# Minibinder designs against ribosomal RNA large subunit methyltransferase H

The target was ribosomal RNA large subunit methyltransferase H from a Rhodospirillaceae bacterium.

Target sequence: MRVNILAIGKNRQGVFRELYDFYVKRIQWDIQLIEFETQKTQNWKKQRLEETKKLVSSVPKGSPVVILDETGKLVSSREFSGWIGEQLDNGARNISFLIGGSYGLDPSAINSSDLVFSFGRVTWPHLMIRGMVAEQLYRAQQILKNHPYHRD

Starting binder sequence: MSPAARREQRRLDGDTRIRYLRAVLREVGEVFGPKEDQAEELLVLAIIARHFRERSDHPENARQLREIEGALRREAARVRQ

This is the structural model for those sequences.
Amino acid sequence: MRVNILAIGKNRQGVFRELYDFYVKRIQWDIQLIEFETQKTQNWKKQRLEETKKLVSSVPKGSPVVILDETGKLVSSREFSGWIGEQLDNGARNISFLIGGSYGLDPSAINSSDLVFSFGRVTWPHLMIRGMVAEQLYRAQQILKNHPYHRD
Amino acid sequence: MSPAARREQRRLDGDTRIRYLRAVLREVGEVFGPKEDQAEELLVLAIIARHFRERSDHPENARQLREIEGALRREAARVRQ
């Protein structure tokens, strides 16, 4: 299975890249990070919309789509791993995560997603979010392996 | 957004970041894996805690982030024993 992380903003060296790299090295699924330039405009709603369109258009055909939004469900690592397991059982070849830039994702992305996920109602540094996604994927992997690293 | 509202938002962001780091610290301690992986994870998180502390303008958040960084580094050392 391939996991596509489609993100606005190019990750540069620094602590958020170290966070991301730590978890990705330890995930056995094929993790592909595709980064897009920020669409800087003076109109934040237009910027958010254009960034969202770019992310959505890059999703492989038939891939389940996960988005991160403050309106999304706070899910446990167990619930998230369960959802991943269901996609694997249904024969999914890809799972795609959409990570917006500084203004997040346009609401239109919610209607086209299969899971809306939340890290809470407060803002996170957007470059950190891909590391947080990698952390959750690592936890999900450990749960699905029924590994002594993660207990119910 | 007013200056006061921006300061309150930074305080709230700091509180949430502190809760996140504490939750991950607990998760590492509850799920045991190879000691090298556990220790390295704790050290990466310690770097994140320091990054947030250095950019905090809220004294209580900065104090808690310093405490969390210390706890992460001590746990990394303990796990390697």

All structures and outcomes here were computed predictions, not measurements.

## 1. T16S

Carrying T16S, the binder was predicted to bind far more strongly than the start, and it became the working design. In binder helix 1, both Thr16 and Ser16 rested against target Val122 and Trp124. Serine keeps the hydroxyl and drops a methyl group, which may have eased the fit in this background, but the unchanged contacts did not explain so large a gain.

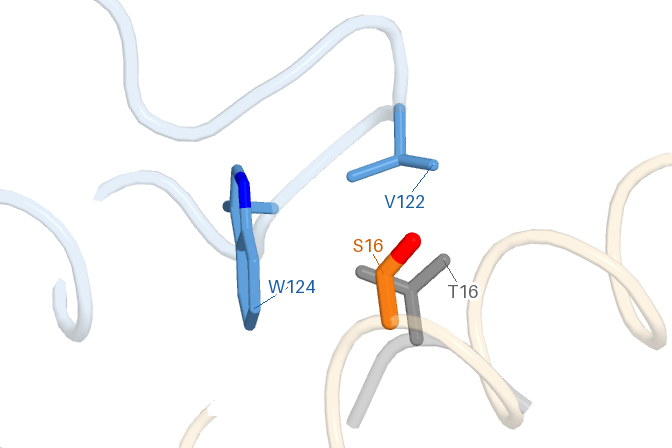
T16S beside target Val122 and Trp124, with the old side chain gray, the new one orange and target residues blue. The close-ups each come from a single predicted structure, whose polar contacts are dashed; only those that persist from model to model count as bonds in the text.

## 2. F52I

As a result of F52I, predicted affinity decreased, and Phe52 was kept. Its ring, on binder helix 2, lay against target Phe16 and Met128, whereas isoleucine reached only Met128. Losing the contact between aromatic rings probably accounted for the drop.

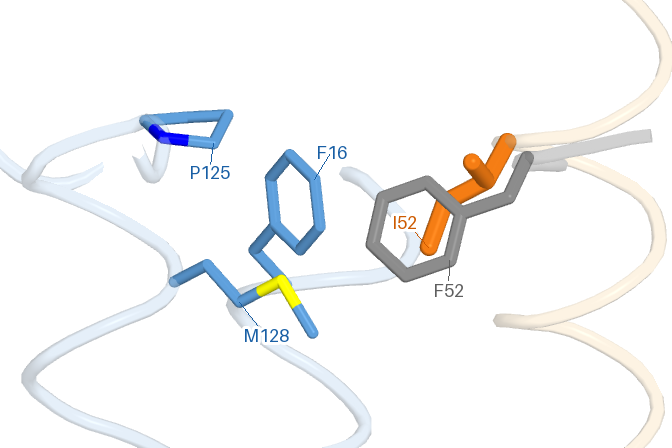
F52I with target Phe16, Pro125 and Met128.

## 3. S16I

All told, the S16I design was computed to bind far more weakly and was set aside. Binder Ser16 had fitted against target Val122 and Trp124, but with isoleucine the binder could not be placed reliably. A larger, wholly nonpolar side chain may have crowded this target loop.

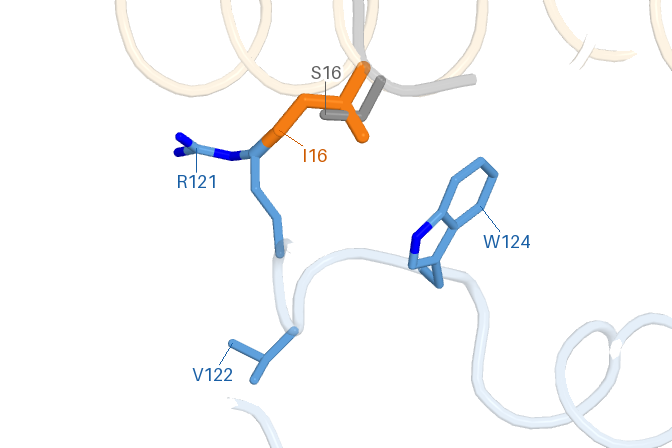
S16I with target Arg121, Val122 and Trp124.

## 4. Q9I/F52A

Engineered into the working design, Q9I/F52A greatly loosened predicted binding, and neither mutation was kept. No dependable complex emerged. Binder Gln9, in helix 1, had only grazed target Val122 and Thr123, while binder Phe52 had covered target Phe16 and Met128. Removing the ring seemed the likelier cause, though neither mutation was tried alone.

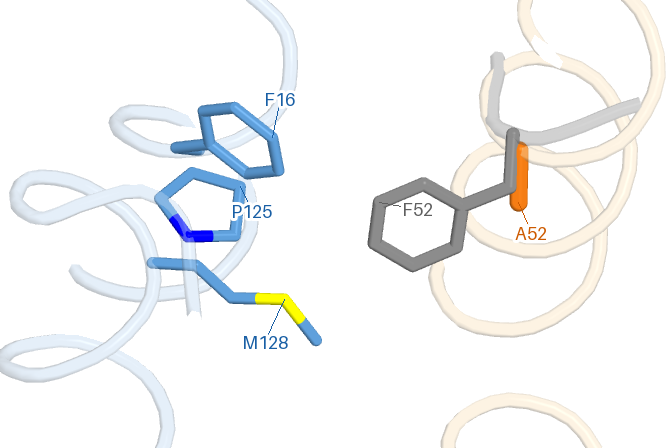
F52A laid onto the earlier design's pose, with target Phe16, Pro125 and Met128.

## 5. Y20E

With Y20E, the binder was expected to be far weaker than the working design, so Tyr20 stayed. From helix 1, this tyrosine had nestled against target Trp124, Met128 and Met132. Glutamate left the binding mode uncertain, plausibly because a carboxylate is costly to bury in such a hydrophobic patch.

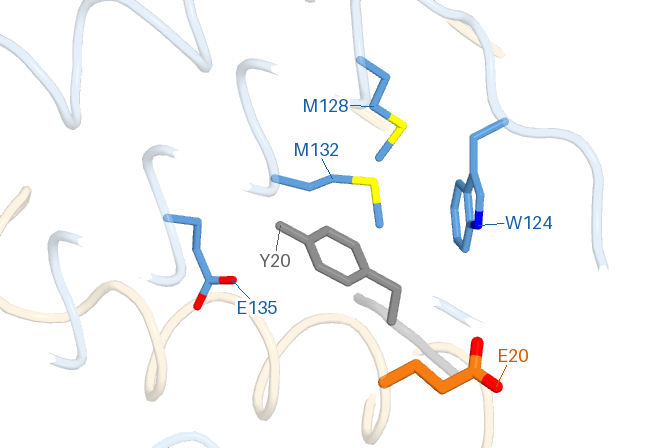
Y20E laid onto the earlier design's pose, with target Trp124, Met128, Met132 and Glu135.

## 6. Y20R/E41Y

Following Y20R/E41Y, computed affinity fell sharply, and the pair was dropped. The mutations replaced both the ring of binder Tyr20 and the carboxylate of binder Glu41. That helix 2 glutamate had touched target Phe22, hydrogen-bonded to Tyr23 and formed a salt bridge with Arg139. The new complex was too uncertain to interpret, and either mutation could have been responsible.

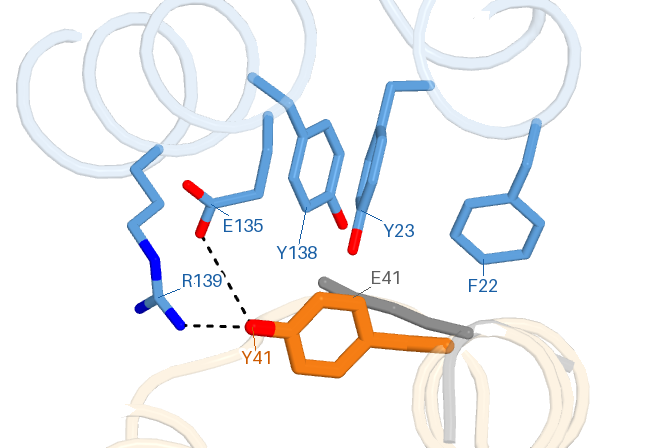
E41Y with target Phe22, Tyr23 and Arg139.

## 7. D13Y

Overall, the D13Y design was predicted to bind more weakly and was not carried forward. Binder Asp13, in helix 1, had hydrogen-bonded to both the side chain and backbone of target Thr123. Tyrosine leaned on Thr123 and still bonded to it, but the added packing apparently did not repay the lost backbone bond.

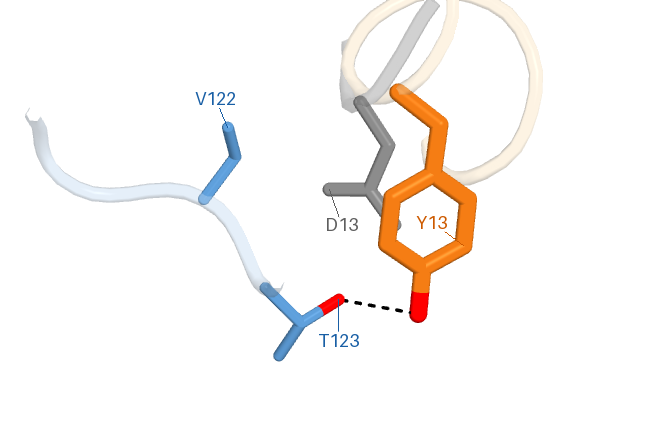
D13Y with target Val122 and Thr123.

## 8. R17F/H51W

Introduced into the working design, R17F/H51W loosened modelled binding severely and was discarded. In binder helix 1, Arg17 had lain along target Trp124 and Pro125; phenylalanine met Trp124 and Met128 instead. In helix 2, binder Trp51 kept histidine's contacts with target Val15 and Phe16.

Elsewhere, binder Asp13 lost its bond to the target Thr123 backbone, and binder Ile47 and Ile48 left target Val15 and Phe16, respectively. Binder Glu41 also came near the like charge of target Glu135. Together, the new rings may have shifted the whole interface.

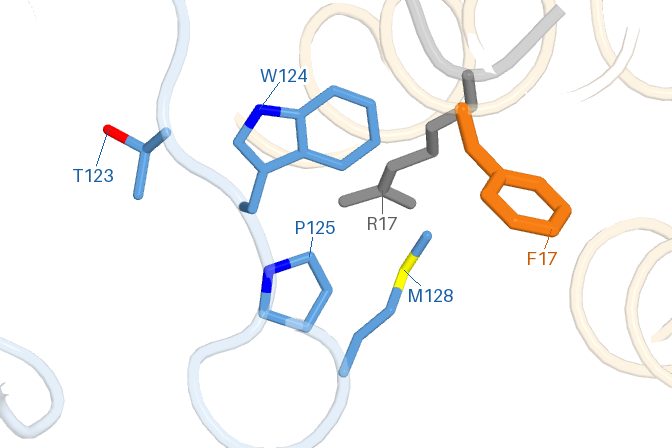
R17F with target Trp124, Pro125 and Met128.

## 9. D13E

Carrying D13E, the binder was predicted to be stronger, and it became the working design. Glutamate retained a hydrogen bond to target Thr123, gave up the backbone bond and reached target Val122, which binder Ser16 no longer touched. Binder Phe32, in a loop, also met target Asn146. The backbone bond was thus dispensable, and a longer, flexible acid may have suited this site better than a rigid ring.

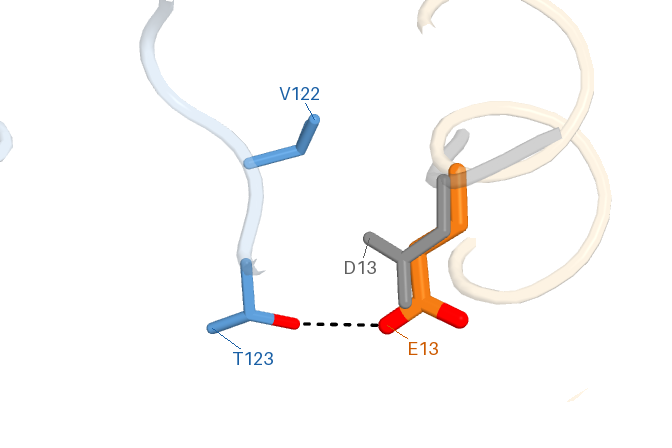
D13E with target Val122 and Thr123.

## 10. E41D

As a result of E41D, expected affinity decreased steeply, so binder Glu41 remained. Aspartate preserved the charge, yet no trustworthy binding mode was found. Being a methylene shorter, it may have fallen short of target Phe22, Tyr23 and Arg139.

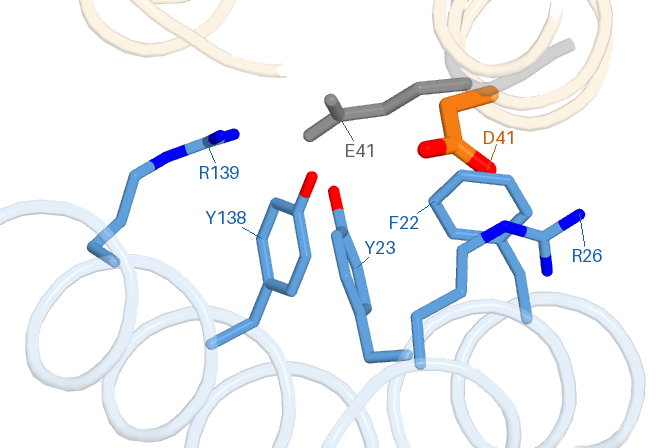
E41D laid onto the earlier design's pose, with target Phe22, Tyr23 and Arg139.

## 11. Y20K/H51W

All told, the Y20K/H51W design was modelled as binding far more weakly and was dropped. Its placement on the target was unresolved. In the working design, binder Tyr20 had hydrogen-bonded to target Glu135 besides covering the hydrophobic patch. Lysine could in principle pair with that acid but lacks the ring's broad surface. Its effect could not be separated from that of H51W.

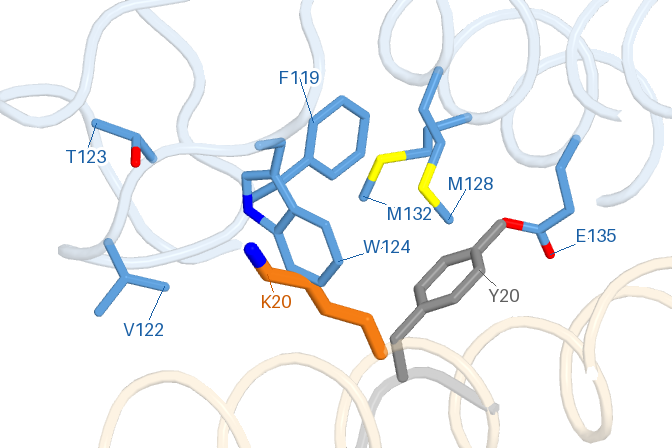
Y20K laid onto the earlier design's pose, with target Trp124, Met128, Met132 and Glu135.

## 12. E41Y

Engineered alone into the working design, E41Y greatly weakened predicted binding and was not kept. Tyrosine preserved the packing against target Phe22 and Tyr23 and the hydrogen bond to Tyr23, but lost the salt bridge to Arg139. Binder Phe32 gained contact with target Phe22, Tyr23 and Tyr138, while binder Ser16, Tyr20 and Glu27 stopped packing against target Trp124, Met132 and Arg139, respectively. Accommodating the bulky ring may have displaced helix 1.

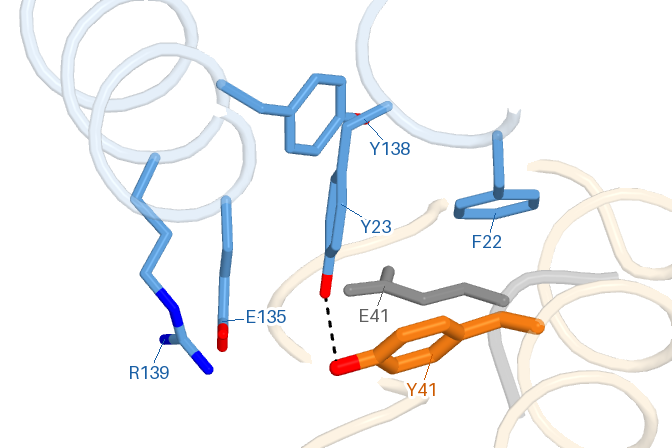
E41Y with target Phe22, Tyr23, Tyr138 and Arg139.

## 13. E41R

Bearing E41R, the binder was expected to be far weaker, and the working design stood. No reliable complex was obtained. Where binder Glu41 had paired with target Arg139, a long, positive side chain would probably have met repulsion and crowding.

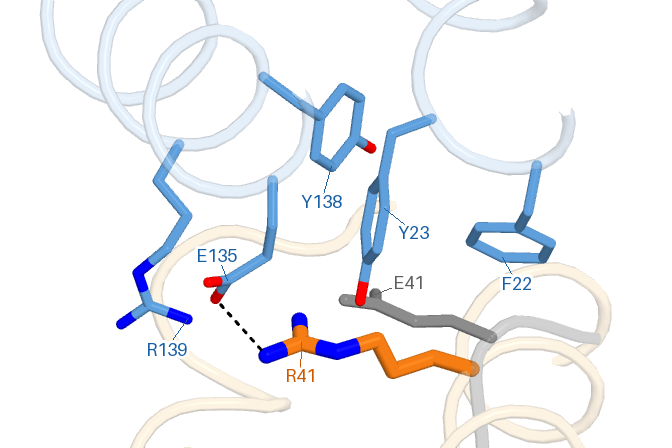
E41R with target Phe22, Tyr23, Glu135 and Arg139.

## 14. E41L/I47R

As a result of E41L/I47R, predicted affinity increased, and both mutations entered the working design. Binder Leu41 stayed against target Phe22 and Tyr23 without glutamate's polar bonds. Further along helix 2, binder Arg47 traded isoleucine's contact with target Val15 for a salt bridge to Glu18.

Binder Tyr20, Val31 and Phe32 gained packing against target Glu135, Tyr138 and Phe22, respectively. Binder Val31 and Phe32 lost contacts with target Gln142, and binder Glu27 lost its packing against target Arg139. Leucine may have fitted the aromatic patch while arginine added a charge pair, but neither mutation could be credited alone.

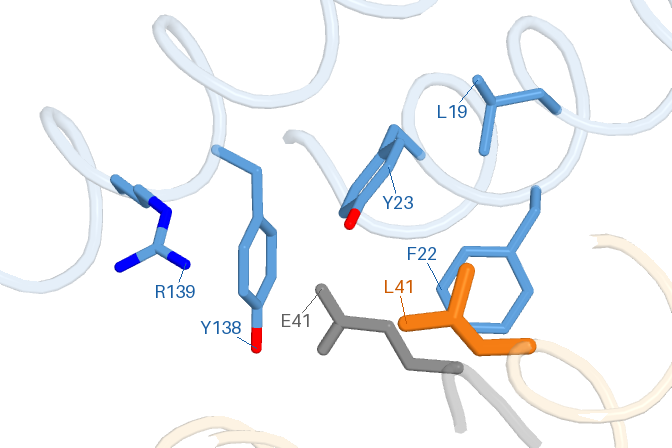
E41L with target Leu19, Phe22, Tyr23 and Arg139.

## 15. S16T/R17V

On balance, the S16T/R17V design was computed to bind about as well as the working design, which was retained. Binder Thr16 touched target Val122, Thr123 and Trp124 and bonded to the Thr123 backbone, while binder Val17 kept only target Pro125. Binder Glu13 exchanged its hydrogen bond for packing against target Thr123 and Pro125, and binder Tyr20 lost packing against target Met132 and Glu135. Gains and losses seemed to cancel.

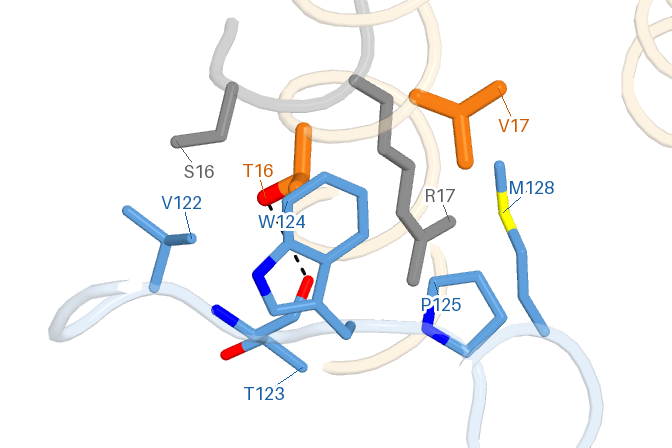
S16T/R17V with target Val122, Thr123, Trp124 and Pro125.

## 16. S16T

Placed alone in the working design, S16T roughly preserved predicted binding, and Ser16 stayed. Threonine added target Val122 to the existing Trp124 contact, while binder Tyr20 lost target Met132. Serine's large advantage in the first design therefore appeared to depend on the surrounding sequence.

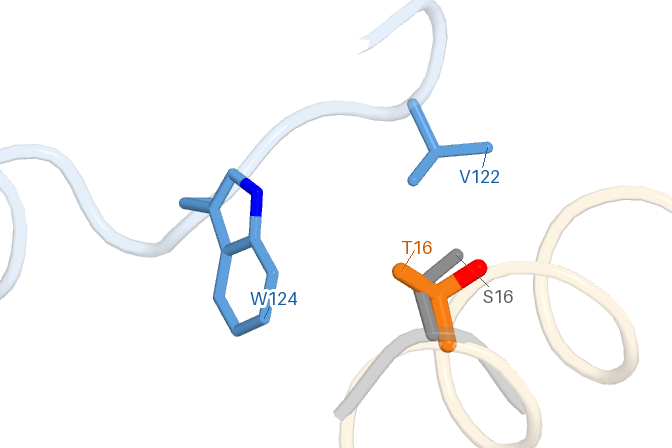
S16T with target Val122 and Trp124.

## 17. V31Y/E40M

Carrying V31Y/E40M, the binder was predicted to be little different, and the pair was not adopted. In helix 1, binder Val31 had touched target Tyr138; tyrosine made backbone hydrogen bonds with target Tyr138 and Gln142 and lay against Arg139 and Gln142. In helix 2, binder Met40 kept target Phe22 but forfeited glutamate's salt bridges to Lys25 and Arg26. The mutations may have offset each other, or each may have mattered little.

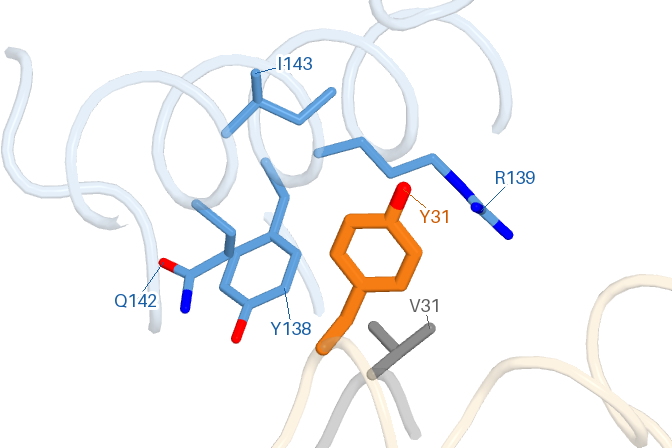
V31Y with target Tyr138, Arg139 and Gln142.

## 18. R17P

With R17P, modelled affinity decreased, and binder Arg17 was kept. Proline only brushed target Trp124 and left Pro125. Binder Ser16 regained target Val122, but binder Glu13 lost its hydrogen bond to target Thr123. Lacking a backbone amide hydrogen, proline may also have distorted helix 1.

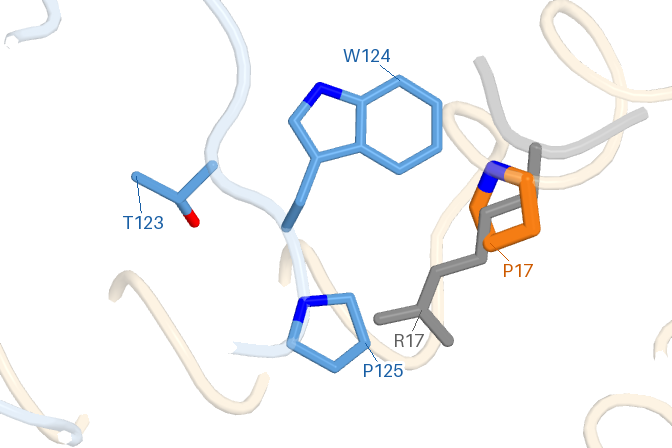
R17P with target Thr123, Trp124 and Pro125.

## The final design and what the predictions favored

The best design overall was design 14, carrying D13E/T16S/E41L/I47R, and it was predicted to bind far more strongly than the start, with a confidently modelled interface.

Final binder sequence: MSPAARREQRRLEGDSRIRYLRAVLREVGEVFGPKEDQAELLLVLARIARHFRERSDHPENARQLREIEGALRREAARVRQ

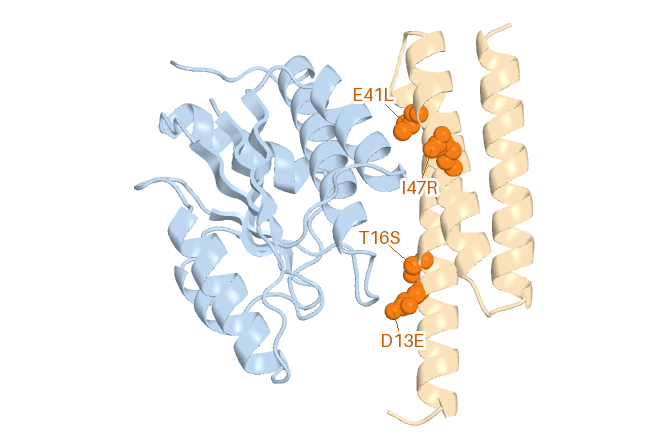
The whole final complex, with the target pale blue, the binder pale orange and side chains that differ from the start as orange spheres.

The predictions favored aromatic binder residues on the target's hydrophobic surface: Tyr20 against target Trp124, Met128 and Met132, and Phe52 against target Phe16, Pro125 and Met128. Facing the target loop from Val122 to Pro125, they favored glutamate at binder position 13, a small hydroxyl side chain at 16 and arginine at 17, although valine there was tolerated alongside Thr16.

On helix 2, they favored binder Leu41 against target Phe22 and Tyr23, together with binder Arg47 opposite target Glu18. The best design also retained binder Val44, Ile48 and His51 over target Val15, Phe16 and Leu19, and the binder acids Glu27, Asp37 and Glu40 near the target's basic Arg139, Arg26 and Lys25.

The predictions argued against charged residues at binder position 20, smaller aliphatic residues at 52, tyrosine at 13, isoleucine at 16, proline at 17, and aspartate, tyrosine or arginine at 41. Phenylalanine at 17 and tryptophan at 51 appeared only in disfavored pairs, so their individual effects remained unknown.